The target is a HotDog ACOT-type domain-containing protein.

Target sequence: MQHWTKIPGLSQEDMETFFQNALLPGSELKHHGVIPQMDPVFVTCDFVKGTIDMAYHAQEWELNPENIMHGGIISTALDTSMGLLAHYYTHLSAPTVVTVTMNVTFLKPVLAGDIFHIQCQLDSLGRTLVTVKAEVRLERDDILAGIATATFMAVNE

Starting binder sequence: SDEELEEILEELAELELLFIEKQSALQKRFAEEQEKAEENGDGDPDEVEESFRKESKSLNKDYIRKRAEIREKLEEAKKKKKKS

Predicted structure:
């Protein structure tokens, strides 16, 4: 049993509600900035395993001149998704997380119109530092299009 | 046309409202079923939770797929208007 399963106040039910409400249309995360433009959808999560699956639709404005999704935009989706997972496990003790490092490896292109999934896995949870890893998977054929790792810092102010 | 864009935007808004309603109803039903399982010993709380997770995942995946279809129609309609 992973140690994060014993954090008081957290559970699978709490996690489901947390992410579903955060990512519904009209939620606060979708009022301003880049997140509403990318418009992520919560798919599923696993509290015990420490996972979240978030889906994105590759939109016209996100493409480079070769009609392939910009790596920077995929990286922004990765940062958002991994950060939300880290935030969930720390939000009762710290109001926010900030990205310290993120490494992304692009393996296959994400094409116009693709639905892609960012599947995140909590790697370690310390008092201040949280490490997360993720995969980018295309819905049409479940091809692995990218991998990432990140470290976040839980901050109190 | 402007009328075509408005109809597509209305379609998207209707999808969003329906999705919110379905998720709200599912969460309410799950909360009731979970309380019965824990309070009365009727059913297995872990099985209720797994069933809820599967249904919620299915609703979310259906939503992203339908939303993507509508957004593709919206992009096509914008290209037609831009060319005229």
């Amino acid at each position: 049993m992973q140690h994060w399963t014993k954090i008081p106040g957290l559970s699978q039910e709490d996690m489901e509600t947390f992410f579903q409400n955060a990512l519904l249309p009209g939620s606060e995360l979708k009022h301003h900035g880049v997140i509403p433009q990318m418009d992520p959808v919560f798919v599923t999560c696993d509290f015990v395993k420490g996972t979240i699956d978030m889906a994105y639709h590759a939109q016209e404005w996100e493409l480079n001149p070769e009609n392939i999704m910009h790596g920077g935009i995929i990286s922004t989706a990765l940062d958002t998704s991994m950060g939300l997972l880290a935030h969930y496990y720390t939000h009762l003790s710290a109001p926010t997380v900030v990205t310290v490092t993120m490494n992304v490896t692009f393996l296959k292109p994400v094409l116009a119109g693709d639905i892609f999934h960012i599947q995140c896995q909590l790697d370690s949870l310390g008092r201040t530092l949280v490490t997360v890893k993720a995969e980018v998977r295309l819905e049409r054929d479940d091809i692995l299009a990218g991998i990432a790792t990140a470290t976040f810092m839980a901050v109190n102010e | 046309s402007d009328e075509e864009l408005e109809e597509i935007l209305e379609e998207l808004a209707e999808l969003e409202l329906l999705f919110i309603e379905k998720q709200s109803a599912l969460q309410k039903r799950f909360a009731e079923e979970q309380e019965k399982a824990e309070e009365n010993g009727d059913g297995d709380p872990d099985e209720v939770e797994e069933s809820f997770r599967k249904e919620s995942k299915s609703l979310n995946k259906d939503y992203i797929r339908k939303r993507a279809e509508i957004r593709e129609k919206l992009e096509e309609a914008k290209k037609k208007k831009k060319k005229s």

All structures and binding outcomes here come from computational predictions, not measurements.

## Trial 1

The edits are F to M at position 52 and E to K at position 75, whose original side chains rest against target E16 and E60, respectively. The pair is a large loss for predicted binding. No reliable binding arrangement emerges, and neither edit can be blamed alone. The starting binder remains the parent sequence.

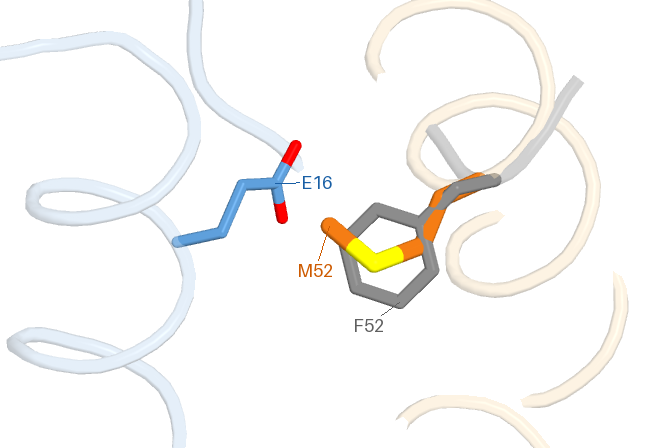
F to M at position 52 near target E16, with the old side chain gray, the new one orange and target residues blue. Dashes in these pictures mark polar contacts in a single prediction; the text counts only contacts that most of the models share.

## Trial 2

E to R at position 49 replaces a glutamate touching target Q12. The change helps predicted binding, and the variant becomes the parent sequence. Binder R49 forms a salt bridge with target E13, suggesting that a positive charge suits this acidic stretch of helix.

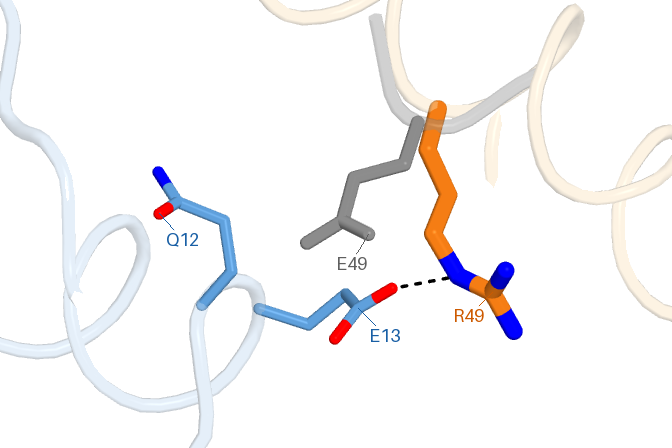
E to R at position 49, with target Q12 and E13.

## Trial 3

S to N at position 56 alters a hydrogen-bond partner of target Q20. Judged against the parent sequence, the variant's modelled hold is neither firmer nor looser. Asparagine makes the same bond, while binder F52 loses contact with target E16. Serine stays.

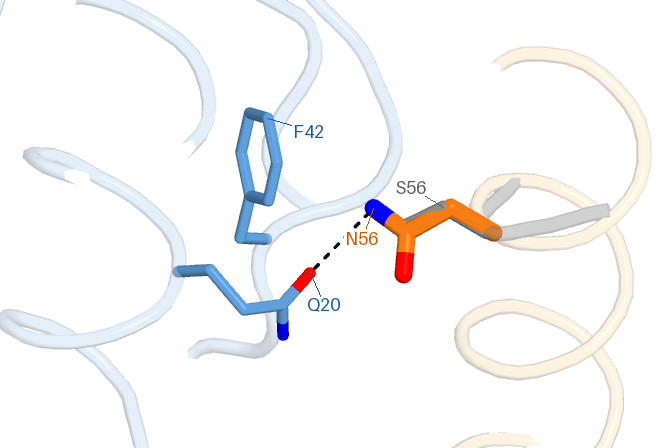
S to N at position 56, with target Q20 and F42.

## Trial 4

R to N at position 53 accompanies R to Q at position 71. Binder R53 touches target Q12 and pairs with target E16; binder R71 forms a salt bridge with target D39, lies against H57 and hydrogen-bonds to Q59. With these edits, the predicted association seems to deteriorate sharply. No dependable complex results, possibly because two charge pairs disappear together.

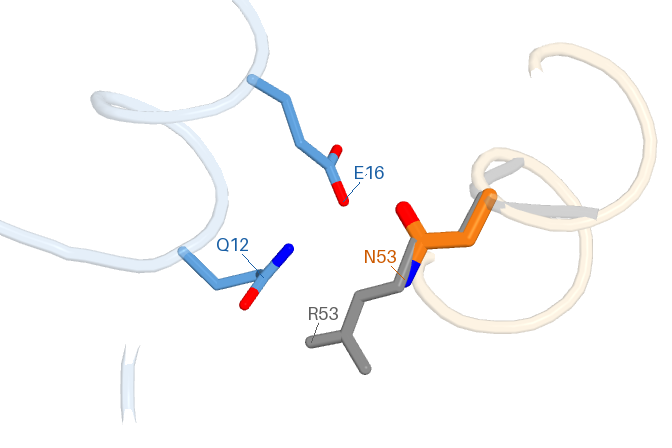
R to N at position 53, with target Q12 and E16.

## Trial 5

K to P at position 61 replaces a lysine lying against target V43. The edit is a large loss for computed binding, leaving the binder's placement uncertain. Proline lacks a backbone amide hydrogen and probably distorts the binder's second helix, which supplies most of the interface.

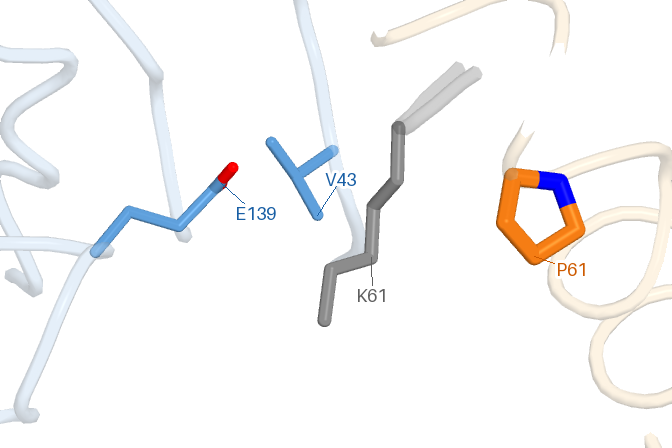
K to P at position 61, with target V43 and E139.

## Trial 6

The edits are F to H at position 52, which touches target E16, and A to L at position 68, which sits against target H57 and I115. The change badly hurts predicted binding, and no clear docking emerges. Leucine may crowd a space that fits alanine, although its effect is not isolated.

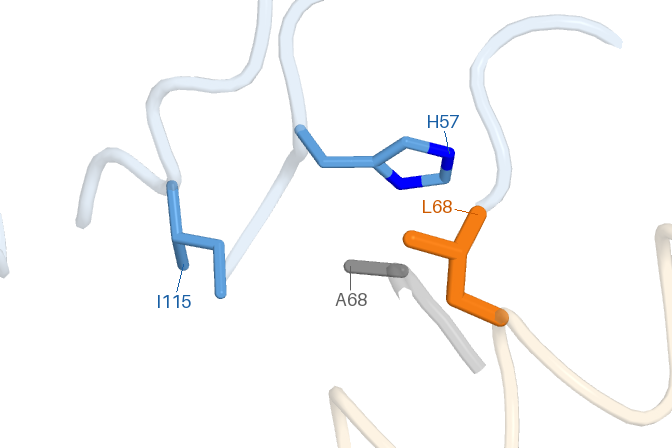
A to L at position 68, with target H57 and I115.

## Trial 7

E to T at position 16 replaces a glutamate in the binder's first helix that touches target P25 and lies near the similarly charged target D39. Against the parent sequence, the modelled hold is far looser. The binder has no reliable placement, and the contacts do not readily explain why, since removing repulsion might have helped.

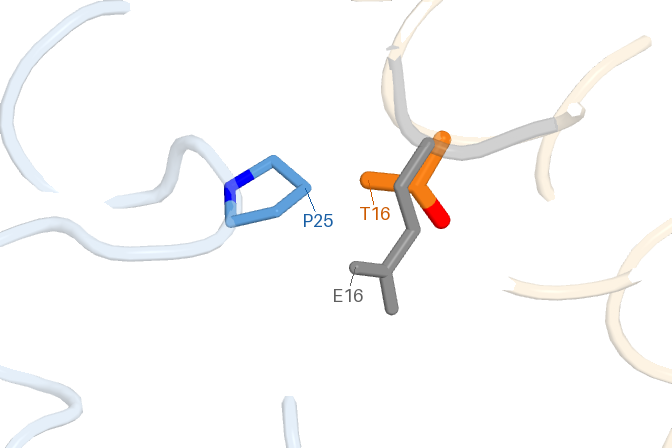
E to T at position 16, with target P25.

## Trial 8

Q to L at position 27 comes with K to L at position 79. Binder Q27 grazes target Q20 and N21, and binder K79 forms a salt bridge with target E60. With both leucines, the computed association seems to deteriorate greatly. No trustworthy arrangement remains; nonpolar side chains may suit one or both polar sites poorly.

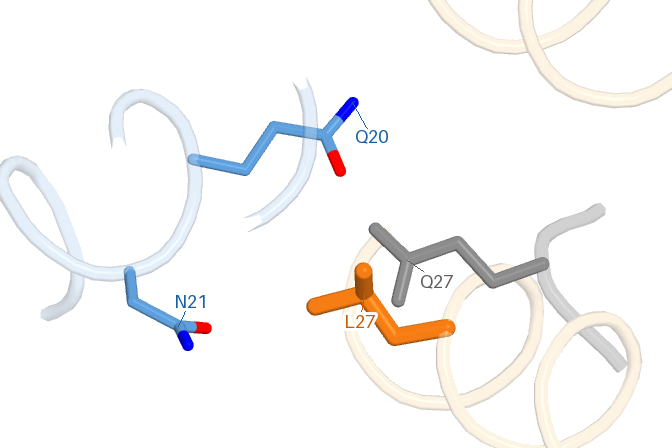
Q to L at position 27, with target Q20 and N21.

## Trial 9

The edits are I to Y at position 20, which contacts target P25, and K to R at position 79, which pairs with target E60. Together they are a loss for predicted binding. Arginine keeps the salt bridge, while tyrosine meets target L24 instead of P25, and binder R67 no longer lies near the like charge of target K30. Altered packing is a plausible but unproven cause.

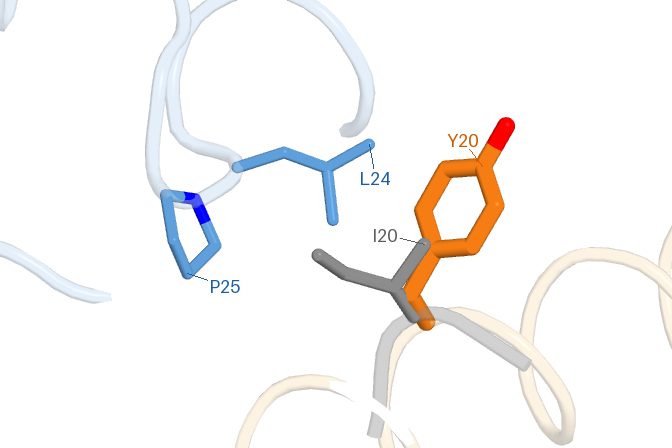
I to Y at position 20, with target L24 and P25.

## Trial 10

I to N at position 64 accompanies R to L at position 71. Binder I64 nestles against target V41, A55 and I115, while binder R71 engages target D39, H57 and Q59. The change severely hurts modelled binding, leaving no credible complex. A polar group on a hydrophobic patch and a missing salt bridge could each contribute.

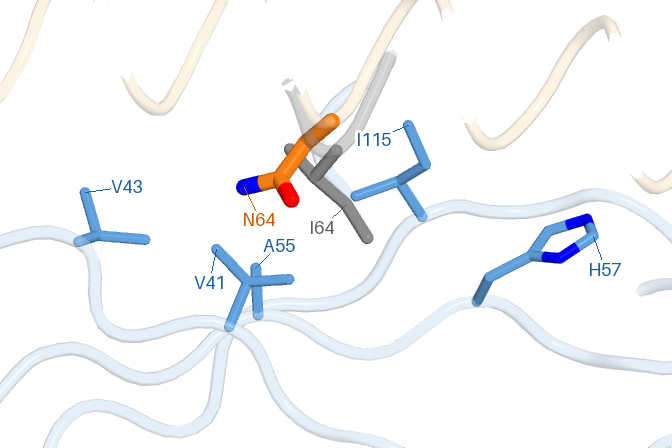
I to N at position 64, with target V41, A55 and I115.

## Trial 11

I to L at position 64 alters only the side chain facing target V41, A55 and I115. Compared with the parent sequence, the predicted hold is far looser, with no well-defined docking. Because the two residues match in size and are both hydrophobic, the patch probably selects for isoleucine's shape, which branches closer to the backbone.

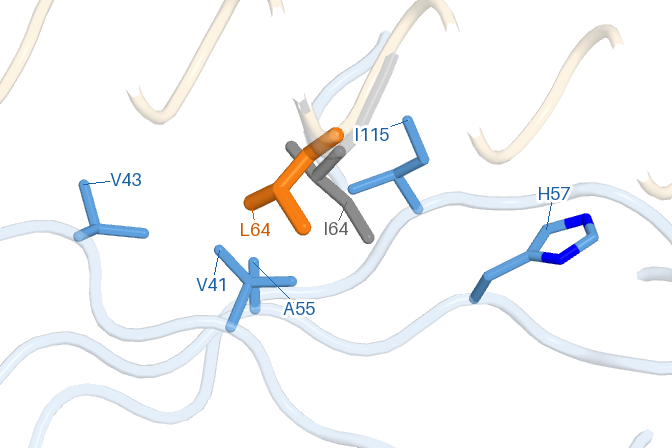
I to L at position 64, with target V41, A55 and I115.

## Trial 12

R to K at position 71 replaces the arginine contacting target D39, H57 and Q59. With lysine, the computed association seems to improve, and the edit joins R49 in the parent sequence. The salt bridge, packing and hydrogen bond all persist, so the contacts alone do not explain the gain.

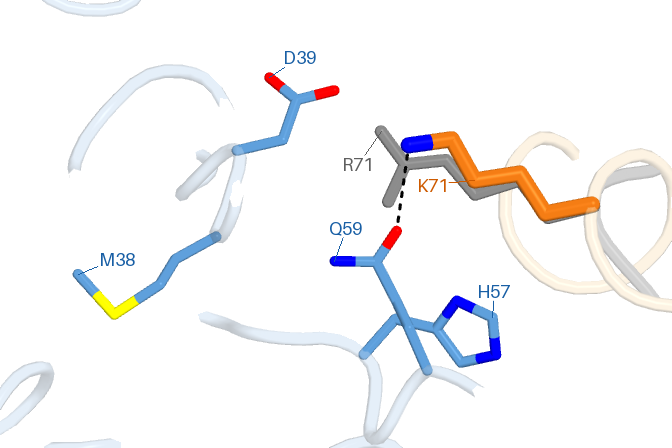
R to K at position 71, with target D39, H57 and Q59.

## Trial 13

K to E at position 71 reverses the charge of the residue that pairs with target D39 and touches target H57 and Q59. The edit is a large loss for predicted binding. The binder cannot be placed reliably, most likely because repulsion from the aspartate replaces attraction.

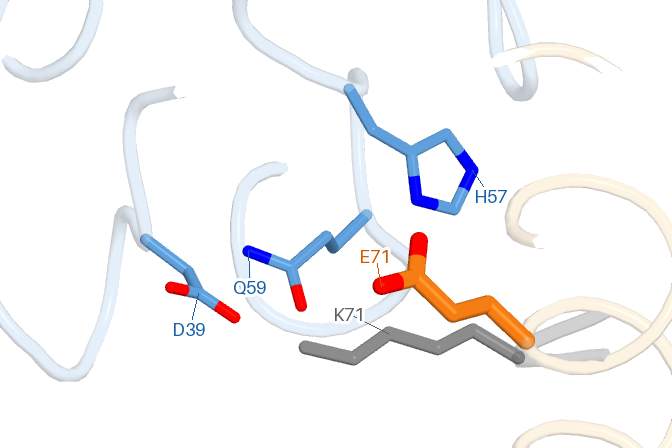
K to E at position 71, with target D39, H57 and Q59.

## Trial 14

I to L at position 64 returns, now with binder K71 present and the isoleucine still against target V41, A55 and I115. The change greatly hurts computed binding and again yields no dependable arrangement. The apparent shape preference thus applies in both backgrounds.

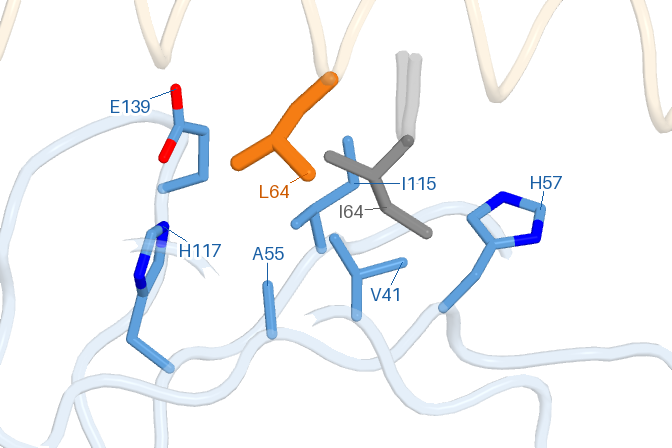
I to L at position 64, with target V41, A55 and I115.

## Trial 15

The edits are F to Y at position 19, which rests on target L24 and P25, and R to L at position 65, which touches target I115 and pairs with E139. Judged against the parent sequence, the modelled hold is about the same, and neither edit is kept.

Both new residues preserve the packing. Tyrosine gains a hydrogen bond to target Q20 as binder S56 loses one, and binder K61 takes over the salt bridge to target E139. These exchanges may cancel out.

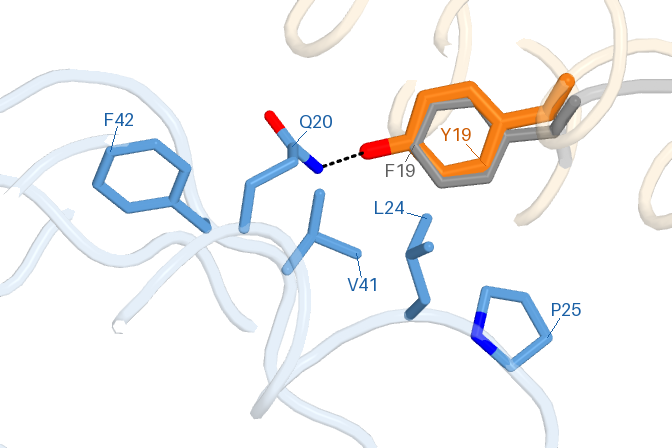
F to Y at position 19, with target Q20, L24 and P25.

## Trial 16

I to R at position 64 puts a long, charged side chain where isoleucine meets target V41, A55 and I115. With arginine, the predicted association seems to deteriorate steeply. No convincing complex appears, probably because this nonpolar patch accommodates neither the length nor the charge.

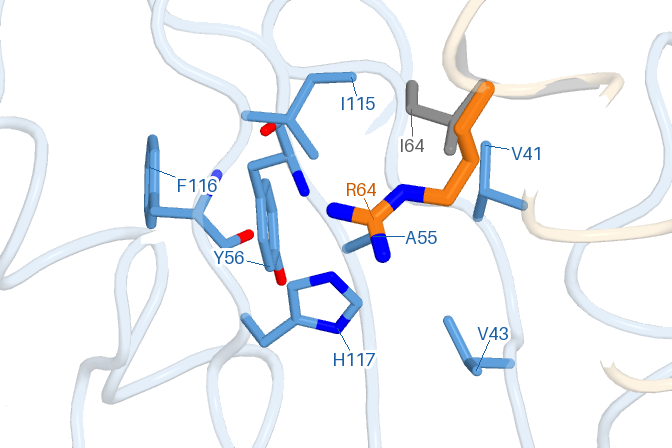
I to R at position 64, with target V41, A55 and I115.

## Trial 17

F to K at position 52 accompanies K to R at position 61. In the parent sequence, F52 only brushes target E16, and K61 lies against target V43. The pair is a gain for predicted binding, and both edits are kept.

Binder K52 remains marginal to the interface, whereas binder R61 keeps its packing and adds a salt bridge to target E139. Binder R65 also settles against that glutamate, and binder K79 regains its salt bridge with target E60. Better charge pairing may explain the gain, but neither edit is tested alone.

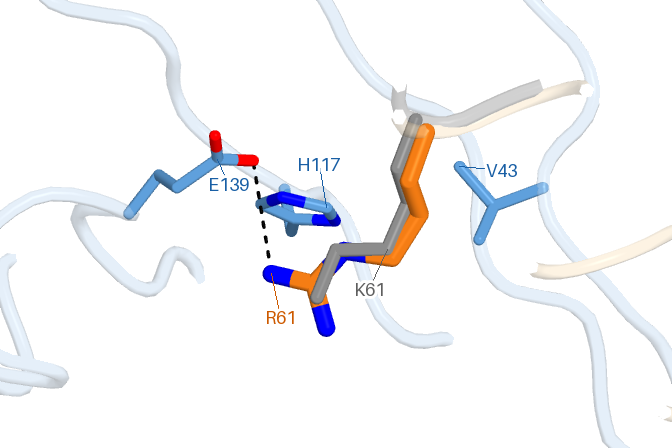
K to R at position 61, with target V43, H117 and E139.

## What the predictions favor

The best design carries E to R at position 49, F to K at position 52, K to R at position 61 and R to K at position 71. It is predicted to bind far better than the starting binder, and its interface is modelled with confidence.

Final binder sequence: SDEELEEILEELAELELLFIEKQSALQKRFAEEQEKAEENGDGDPDEVRESKRKESKSLNRDYIRKRAEIKEKLEEAKKKKKKS

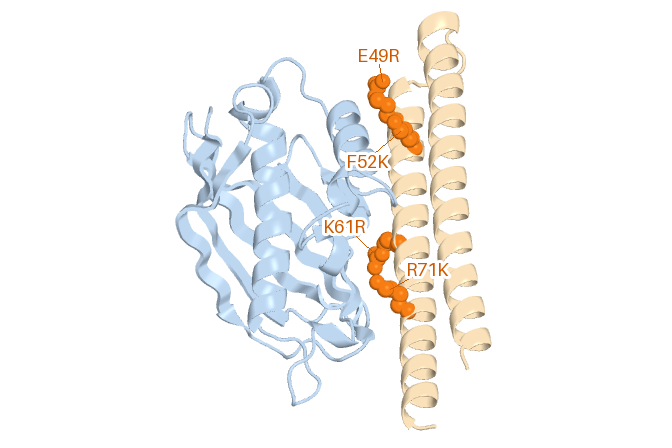
The final complex, with the target pale blue, the binder pale orange and side chains that differ from the start as orange spheres.

The predictions favor a closely fitted hydrophobic center on the target's strands: isoleucine at binder position 64 against target V41, A55 and I115, flanked by binder Y63 and a probably small residue at 68. On the first helix, nonpolar F19 and I20 cover the target loop at L24 and P25. Polar binder residues Q23, S56 and N60 hydrogen-bond to target Q20, and N60 also reaches the target backbone at F42 and V43, although positions 23, 60 and 63 are untested.

Around this center, the predictions favor positive side chains facing acidic ones. Binder R49 meets target E13, R53 meets target D46, R61 and R65 meet target E139, R67 and K71 meet target D39, and K79 meets target E60. Lysine is preferred to arginine at 71, and position 52 need not be aromatic, at least alongside R61.

The clearest things to avoid in the binder, each predicted from a single edit, are leucine or arginine at 64, glutamate at 71, proline at 61 and threonine in place of glutamate at 16.